User: A tyrosine sits on a helix of the Suppressor of fused-like domain-containing protein from Bacteroidota, among nonpolar side chains bordered by charged ones. How does this 64-residue minibinder meet that site?

Target: MPSFDAKNYTEQLVHHYENYFGLTGTRLKWPKGPVDKLHPDFFILEFPPNQKQEMFCYCTVGMSVDYMDEPMEMIVYSPRSDLSLVELLTICTSYHRNKAPLNLHHTVNIGQPWLDFSRCDHGFISLPYLDGNDLCVFNFNDQVIPCYWFIPITKQERDYKIEQGAEALELLFEQHQLDYLNAGRESLIPYH

Starting binder: MSEEKFSEERYRGMLEDLIENIVEELKEEGKEEELEEFRETIESIEDLDDKFEYAKNYLKRLRR

Predicted complex (target, then binder):
């Protein structure tokens, strides 16, 4: 069986993100929860606002290390430094690796709002529309590892996606010029 | 709220998604008795990790 070089994966993925953002990121780990069920080299890389992005960015490093069945990494933006996003991404990583695989266009019930006072209590796994392939496509050995956005959505938007499909939801977001990065936004689908 | 409780609440949300996927597949296949049986069994399991294992293995069997 081919061996997986986890340290090389980690170093190349960090380089991929740092090259894209033009900065050295800060390595963060969530100190509790499922951390002992993850690869020991897993962490979150935080980037502060910069010329490229005017928001904080949190990127998984090692969501797919030694796990190739549905490889992906996950990216979240925030208007502020927010350690709860480190926990969220760590839990999503554990879910993906240990419970059920996540993939493009999945919705995720995150069990609580994204932030205090947020109307968004679900997430949507999406192509990084504003960042493009320079961020989205990470090449490691002869494989492409996608780096997807995890976008705050409301339950009503999740239900709309379940009923009408991912393309319909994406069209709705495009038509309303959704602020993809703002967990505090209003729902595009009315409450019943 | 403790960090352990916070993590449990997020996992319970994710479990709800997995359960709903199974329910929808059973409905699409017209397997109403199996649907009722699944709902009863998953509800009777108290441990969260055991619920996840049951649901994960159930979905595997559905999809072969």
């Amino acid at each position: 069986m081919p061996s997986f070089d986890a340290k090389n994966y980690t170093e190349q993925l960090v380089h991929h993100y740092e090259n894209y953002f033009g900065l050295t990121g800060t390595r963060l780990k969530w100190p509790k929860g499922p951390v002992d069920k993850l690869h020991p080299d897993f962490f979150i890389l935080e980037f502060p606002p910069n010329q490229k992005q005017e928001m904080f960015c949190y990127c998984t490093v090692g969501m797919s290390v030694d796990y190739m069945d549905e490889p992906m990494e996950m990216i979240v933006y925030s208007p502020r430094s927010d350690l709860s996003l480190v926990e969220l991404l760590t839990i999503c990583t554990s879910y993906h690796r240990n419970k059920a695989p996540l993939n493009l266009h999945h919705t995720v019930n995150i069990g609580q709002p994204w932030l205090d006072f947020s109307r968004c209590d679900h997430g949507f796994i999406s192509l990084p529309y504003l960042d493009g392939n320079d961020l989205c496509v990470f090449n490691f050995n002869d494989q492409v590892i996608p780096c997807y956005w995890f976008i705050p959505i409301t339950k009503q938007e999740r239900d709309y996606k379940i009923e009408q499909g991912a393309e319909a939801l994406e069209l709705l977001f495009e038509q309303h010029q959704l602020d993809y990065l703002n967990a505090g936004r209003e729902s595009l689908i009315p409450y019943h | 709220m403790s960090e352990e409780k916070f993590s449990e609440e997020r996992y319970r949300g994710m479990l709800e998604d997995l359960i709903e996927n199974i329910v929808e597949e059973l409905k699409e296949e017209g397997k109403e008795e199996e649907l009722e049986e699944f709902r009863e069994t998953i509800e009777s399991i108290e441990d969260l990790d055991d619920k996840f294992e049951y649901a994960k293995n159930y979905l595997k069997r559905l999809r072969r």

Advisor: All structures and outcomes here come from computed predictions, not from affinity measurements. On the binder's first helix, Met14 rests against that tyrosine, target Tyr95, while binder Tyr11 lies against target Ile91. Binder Arg10 forms a salt bridge with target Glu87, and binder Asp17 and Glu20 pair with target Arg158. The binder's third helix covers target Lys99. Each round makes its swaps in the best design so far, the parent sequence.

User: What do E3Y and S7Y do together?

Advisor: They are predicted to diminish binding, so the parent sequence stays. Binder Glu3 originally touches target Lys32, and binder Ser7 hydrogen-bonds to target Glu87. With both tyrosines, the binder cannot be placed reliably, so the new contacts are unknown and neither swap can be singled out.

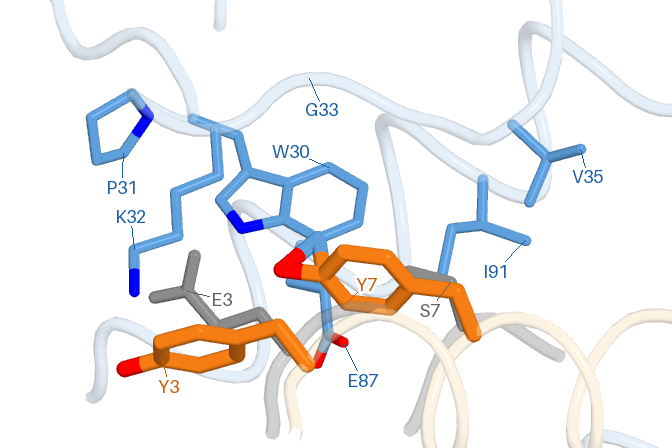
E3Y and S7Y near target Trp30, Lys32 and Glu87, with old side chains gray, new ones orange and target residues blue. Each close-up shows one of several predicted models, with close polar atoms joined by dashes; a bond that most other predictions lack is treated as absent in the text.

User: What about F6N?

Advisor: F6N is predicted to boost binding and enters the parent sequence. Binder Phe6 leans on target Glu87 and Gln112, whereas asparagine only grazes them. A small polar amide may suit these polar neighbors better than an aromatic ring.

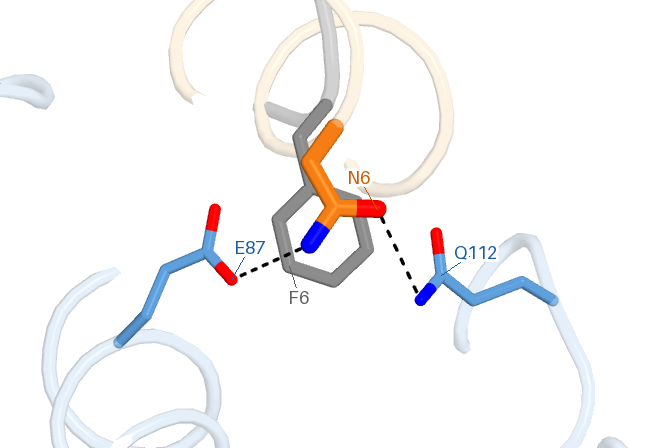
F6N beside target Glu87 and Gln112.

User: How does M14L fare?

Advisor: This swap is predicted to diminish binding and is set aside. Binder Met14 reaches target Ile91, Cys92, Tyr95 and Val108. Leucine keeps only the Tyr95 contact and the backbone hydrogen bond to target Asn109. Methionine's longer, flexible chain probably fills this nonpolar patch more fully.

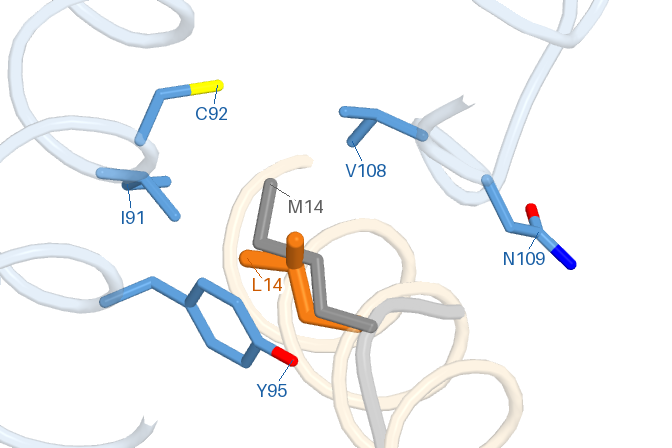
M14L among target Ile91, Cys92, Tyr95, Val108 and Asn109.

User: And Y11F?

Advisor: Predicted binding is about the same, so tyrosine stays. Binder Tyr11 touches target Pro34 and Ile91 and hydrogen-bonds to target Ser94. Phenylalanine lacks the hydroxyl but still lies against Ile91 and Ser94, while binder Asn6 settles against target Gln112. That hydrogen bond seems dispensable.

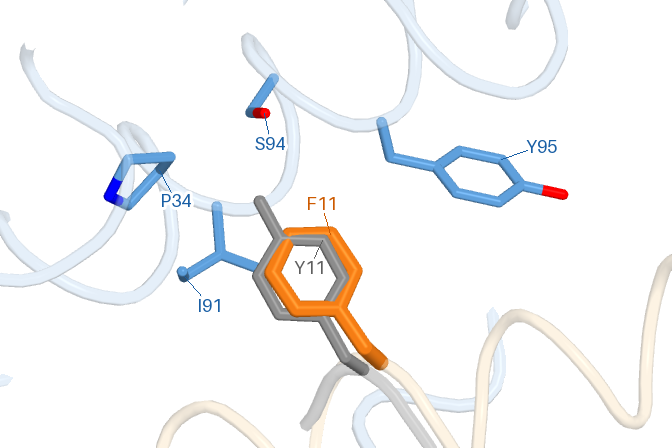
Y11F with target Pro34, Ile91, Ser94 and Tyr95.

User: What does Y11W do at the same position?

Advisor: Tryptophan is predicted to boost binding, and it is carried forward. It contacts target Pro34, Ile91 and Ser94 and extends to target Tyr95 and Lys99. The broader ring plausibly buries more of the target helix, outweighing a lost salt bridge between binder Asp49 and target Lys37.

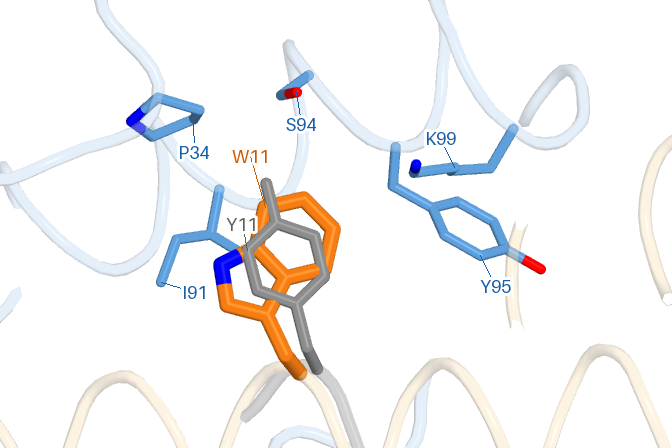
Y11W with target Pro34, Ile91, Ser94, Tyr95 and Lys99.

User: What happens with N6Y?

Advisor: It is predicted to diminish binding sharply, and asparagine remains. Binder Asn6 touches target Gln112, but tyrosine meets target Ile91 and the binder shifts. Binder Arg10 loses its packing against target Glu87 and Leu88, and binder Trp11 leaves Ile91. New hydrogen bonds from binder Asp17 to target Thr107 and Val108 apparently cannot compensate.

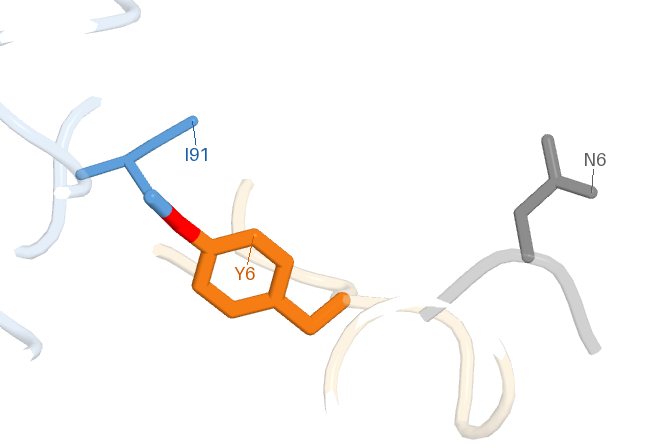
N6Y near target Ile91, with the old binder laid onto the new pose.

User: And N6P?

Advisor: Proline is also predicted to diminish binding greatly and is dropped. It gives up target Gln112 and finds no lasting partner. The binder moves, again costing Arg10 its packing, and binder Glu20 parts from target Arg158. Proline lacks a backbone amide hydrogen and may distort the first helix.

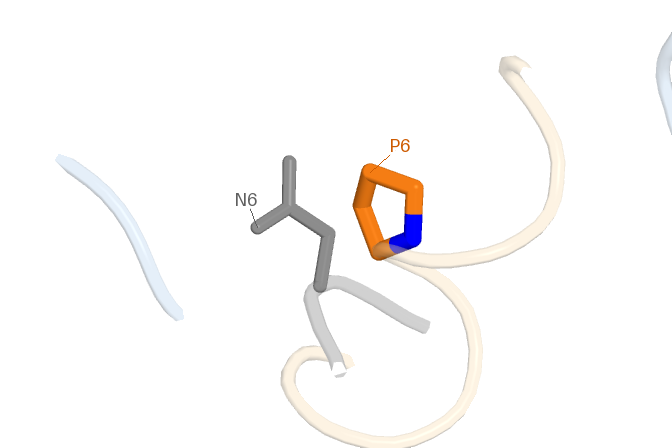
N6P with the old binder laid onto the new pose and no target residue close enough to draw.

User: How does E3W turn out?

Advisor: Predicted binding hardly changes, so the parent sequence stands. Binder Glu3 now touches target Trp30; tryptophan does too and adds target Leu83, while binder Arg10 loses packing against target Glu87. Extra surface at this end of the helix seems to bring little net benefit.

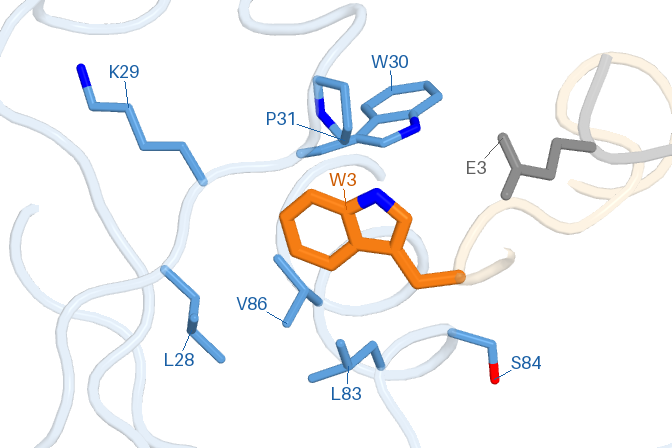
E3W near target Trp30 and Leu83, with the old binder laid onto the new pose.

User: What follows from M14S?

Advisor: M14S is predicted to diminish binding severely, so methionine stays. Serine abandons the patch formed by target Ile91, Cys92, Tyr95 and Val108 and hydrogen-bonds to target Thr107. The binder repositions, with its Trp11 moving onto Cys92 and Val108 and its Arg10 losing the salt bridge to target Glu87. A small polar side chain probably cannot anchor the helix here.

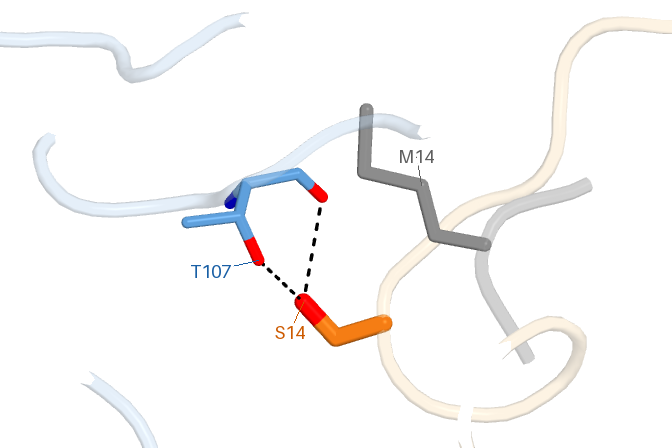
M14S beside target Thr107, with the old binder laid onto the new pose.

User: What about the charge reversal E9K?

Advisor: It is predicted to boost binding and joins the parent sequence. Both side chains merely brush target Gly111 and Gln112, and binder Arg10 loses packing against target Glu87, so the contacts do not explain the gain. Longer-range electrostatics is one possibility.

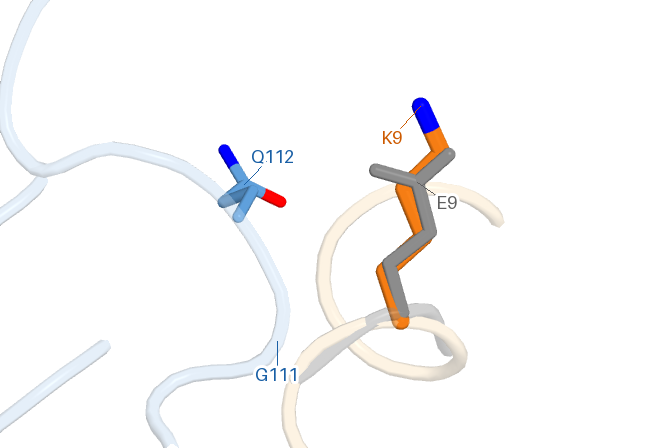
E9K near target Gly111 and Gln112.

User: How does E20D compare?

Advisor: It leaves predicted binding roughly level and is not kept. The shorter acid preserves the salt bridge with target Arg158, and binder Asp17 regains its own bridge to that arginine. Either length appears to serve.

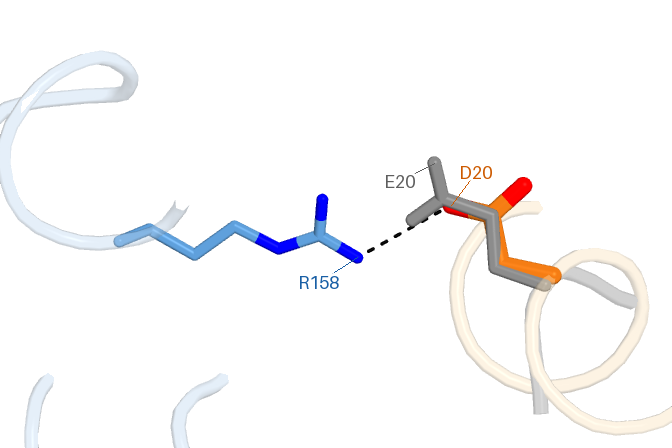
E20D beside target Arg158.

User: And S2N?

Advisor: No real change in binding is predicted, and serine stays. Neither residue makes a lasting target contact from the tip of the binder's first helix, which probably explains the indifference.

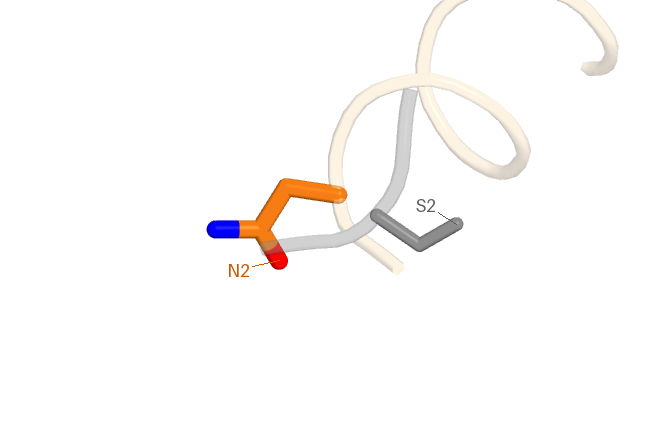
S2N, with no target residue close enough to draw.

User: What do E3V and N6R do as a pair?

Advisor: Together they leave predicted binding much as it is, and neither is adopted. Binder Val3 keeps target Trp30 but loses target Lys32. Where binder Asn6 skims target Glu87 and Gln112, arginine presses against both, reaches target Ser84 and forms a salt bridge with Glu87. The swaps may offset each other, or each may matter little.

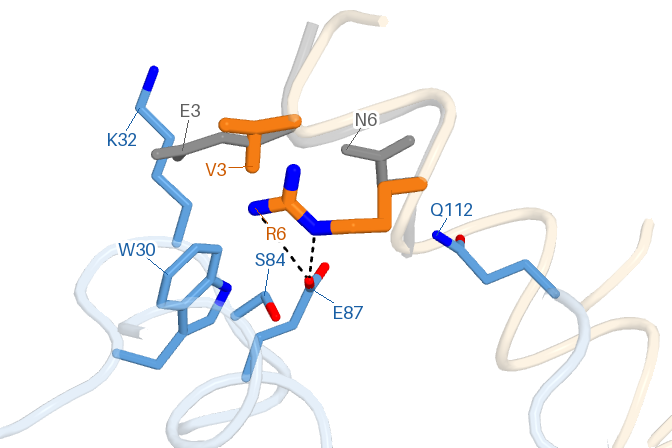
E3V and N6R with target Trp30, Lys32, Ser84, Glu87 and Gln112.

User: What is the effect of W11S?

Advisor: Serine is predicted to diminish binding by a wide margin, so tryptophan is retained. In this parent sequence, binder Trp11 spans target Val35, Ile91, Ser94, Tyr95 and Lys99, while serine scarcely reaches Ile91. Binder Ser7 also loses its hydrogen bond to target Glu87. Taken with the phenylalanine and tyrosine results, this suggests that position 11 rewards a broad ring surface.

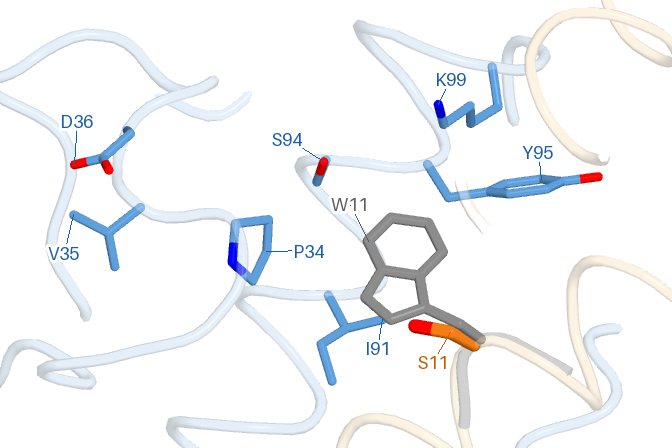
W11S with target Val35, Ile91, Ser94, Tyr95 and Lys99.

User: What about M14L combined with D49E?

Advisor: The pair is predicted to boost binding, and both swaps are carried forward. On the third helix, binder Asp49 has no stable partner in this parent sequence, whereas the longer glutamate forms salt bridges with target Lys37 and Lys99. Binder Leu14 keeps only target Tyr95 from methionine's contacts, and binder Ser7 loses a hydrogen bond to target Glu87. Since M14L alone fares worse, the new bridges are the likelier cause, but that comparison uses an earlier parent sequence and D49E is not tested alone.

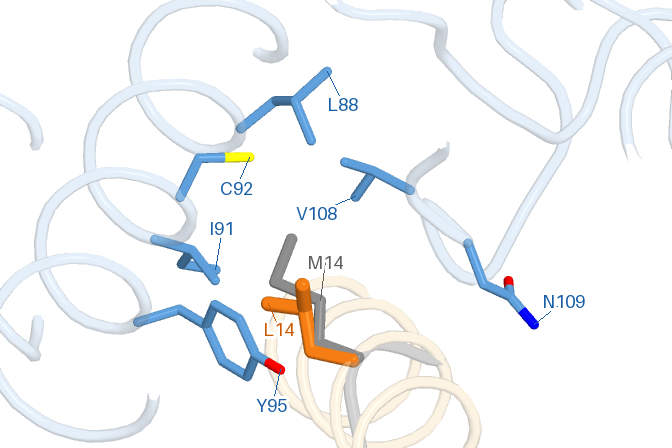
M14L among target Leu88, Ile91, Cys92, Tyr95, Val108 and Asn109.

User: How does S7L fare?

Advisor: Leucine is predicted to diminish binding, so serine remains. Binder Ser7 touches target Trp30 and has a backbone hydrogen bond to target Glu87. Leucine keeps Trp30 and adds target Ile91, but that bond disappears. Its bulk may hinder the helix's close approach.

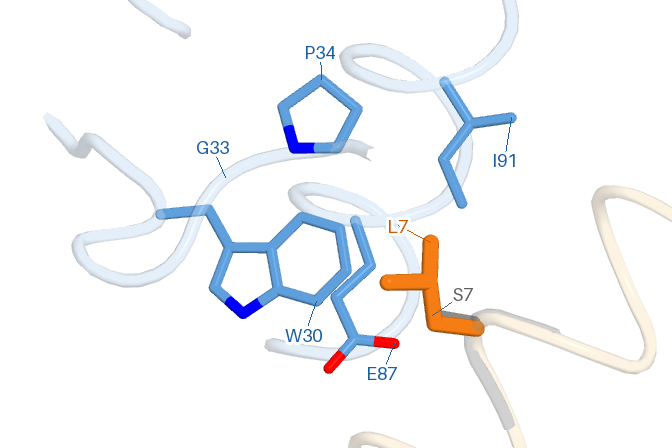
S7L near target Trp30, Glu87 and Ile91.

User: Which design is best overall?

Advisor: The one carrying F6N, E9K, Y11W, M14L and D49E. Together these swaps are predicted to boost binding greatly over the start, and the interface is modelled with confidence.

Final binder: MSEEKNSEKRWRGLLEDLIENIVEELKEEGKEEELEEFRETIESIEDLEDKFEYAKNYLKRLRR

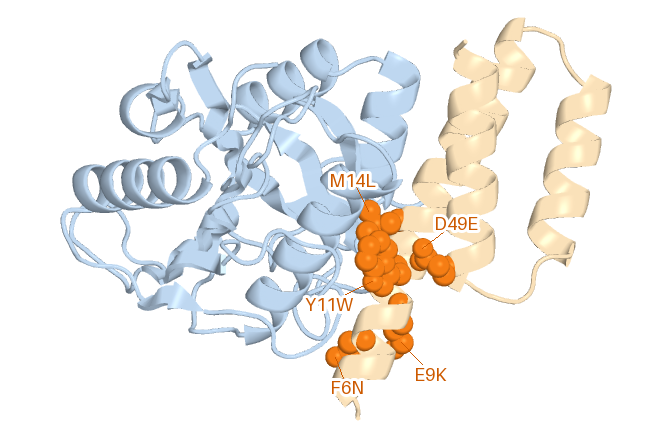
The whole final complex, with the target pale blue, the binder pale orange and side chains that differ from the start as orange spheres.

User: What does this target want from a binder?

Advisor: The predictions favor a nonpolar center, with a large aromatic at binder position 11, preferably tryptophan, against target Ile91, Ser94 and Tyr95. Binder position 14 suits a hydrophobic side chain. Methionine beats leucine in the direct comparison, although leucine is tolerated alongside D49E.

Around that center they favor complementary charges: binder Arg10 with target Glu87, an acid at binder position 20 with target Arg158, and binder Glu49 with target Lys37 and Lys99. Binder Glu16 and Asp17 hydrogen-bond to target Asn109, while binder Phe52, Glu53 and Lys56 gather around target Lys99. On the binder, Asn6, Ser7 and Lys9 are also favored, and positions 2 and 3 appear to offer little.

They disfavor serine at binder positions 11 and 14, an aromatic ring or proline at position 6, and added bulk at position 7.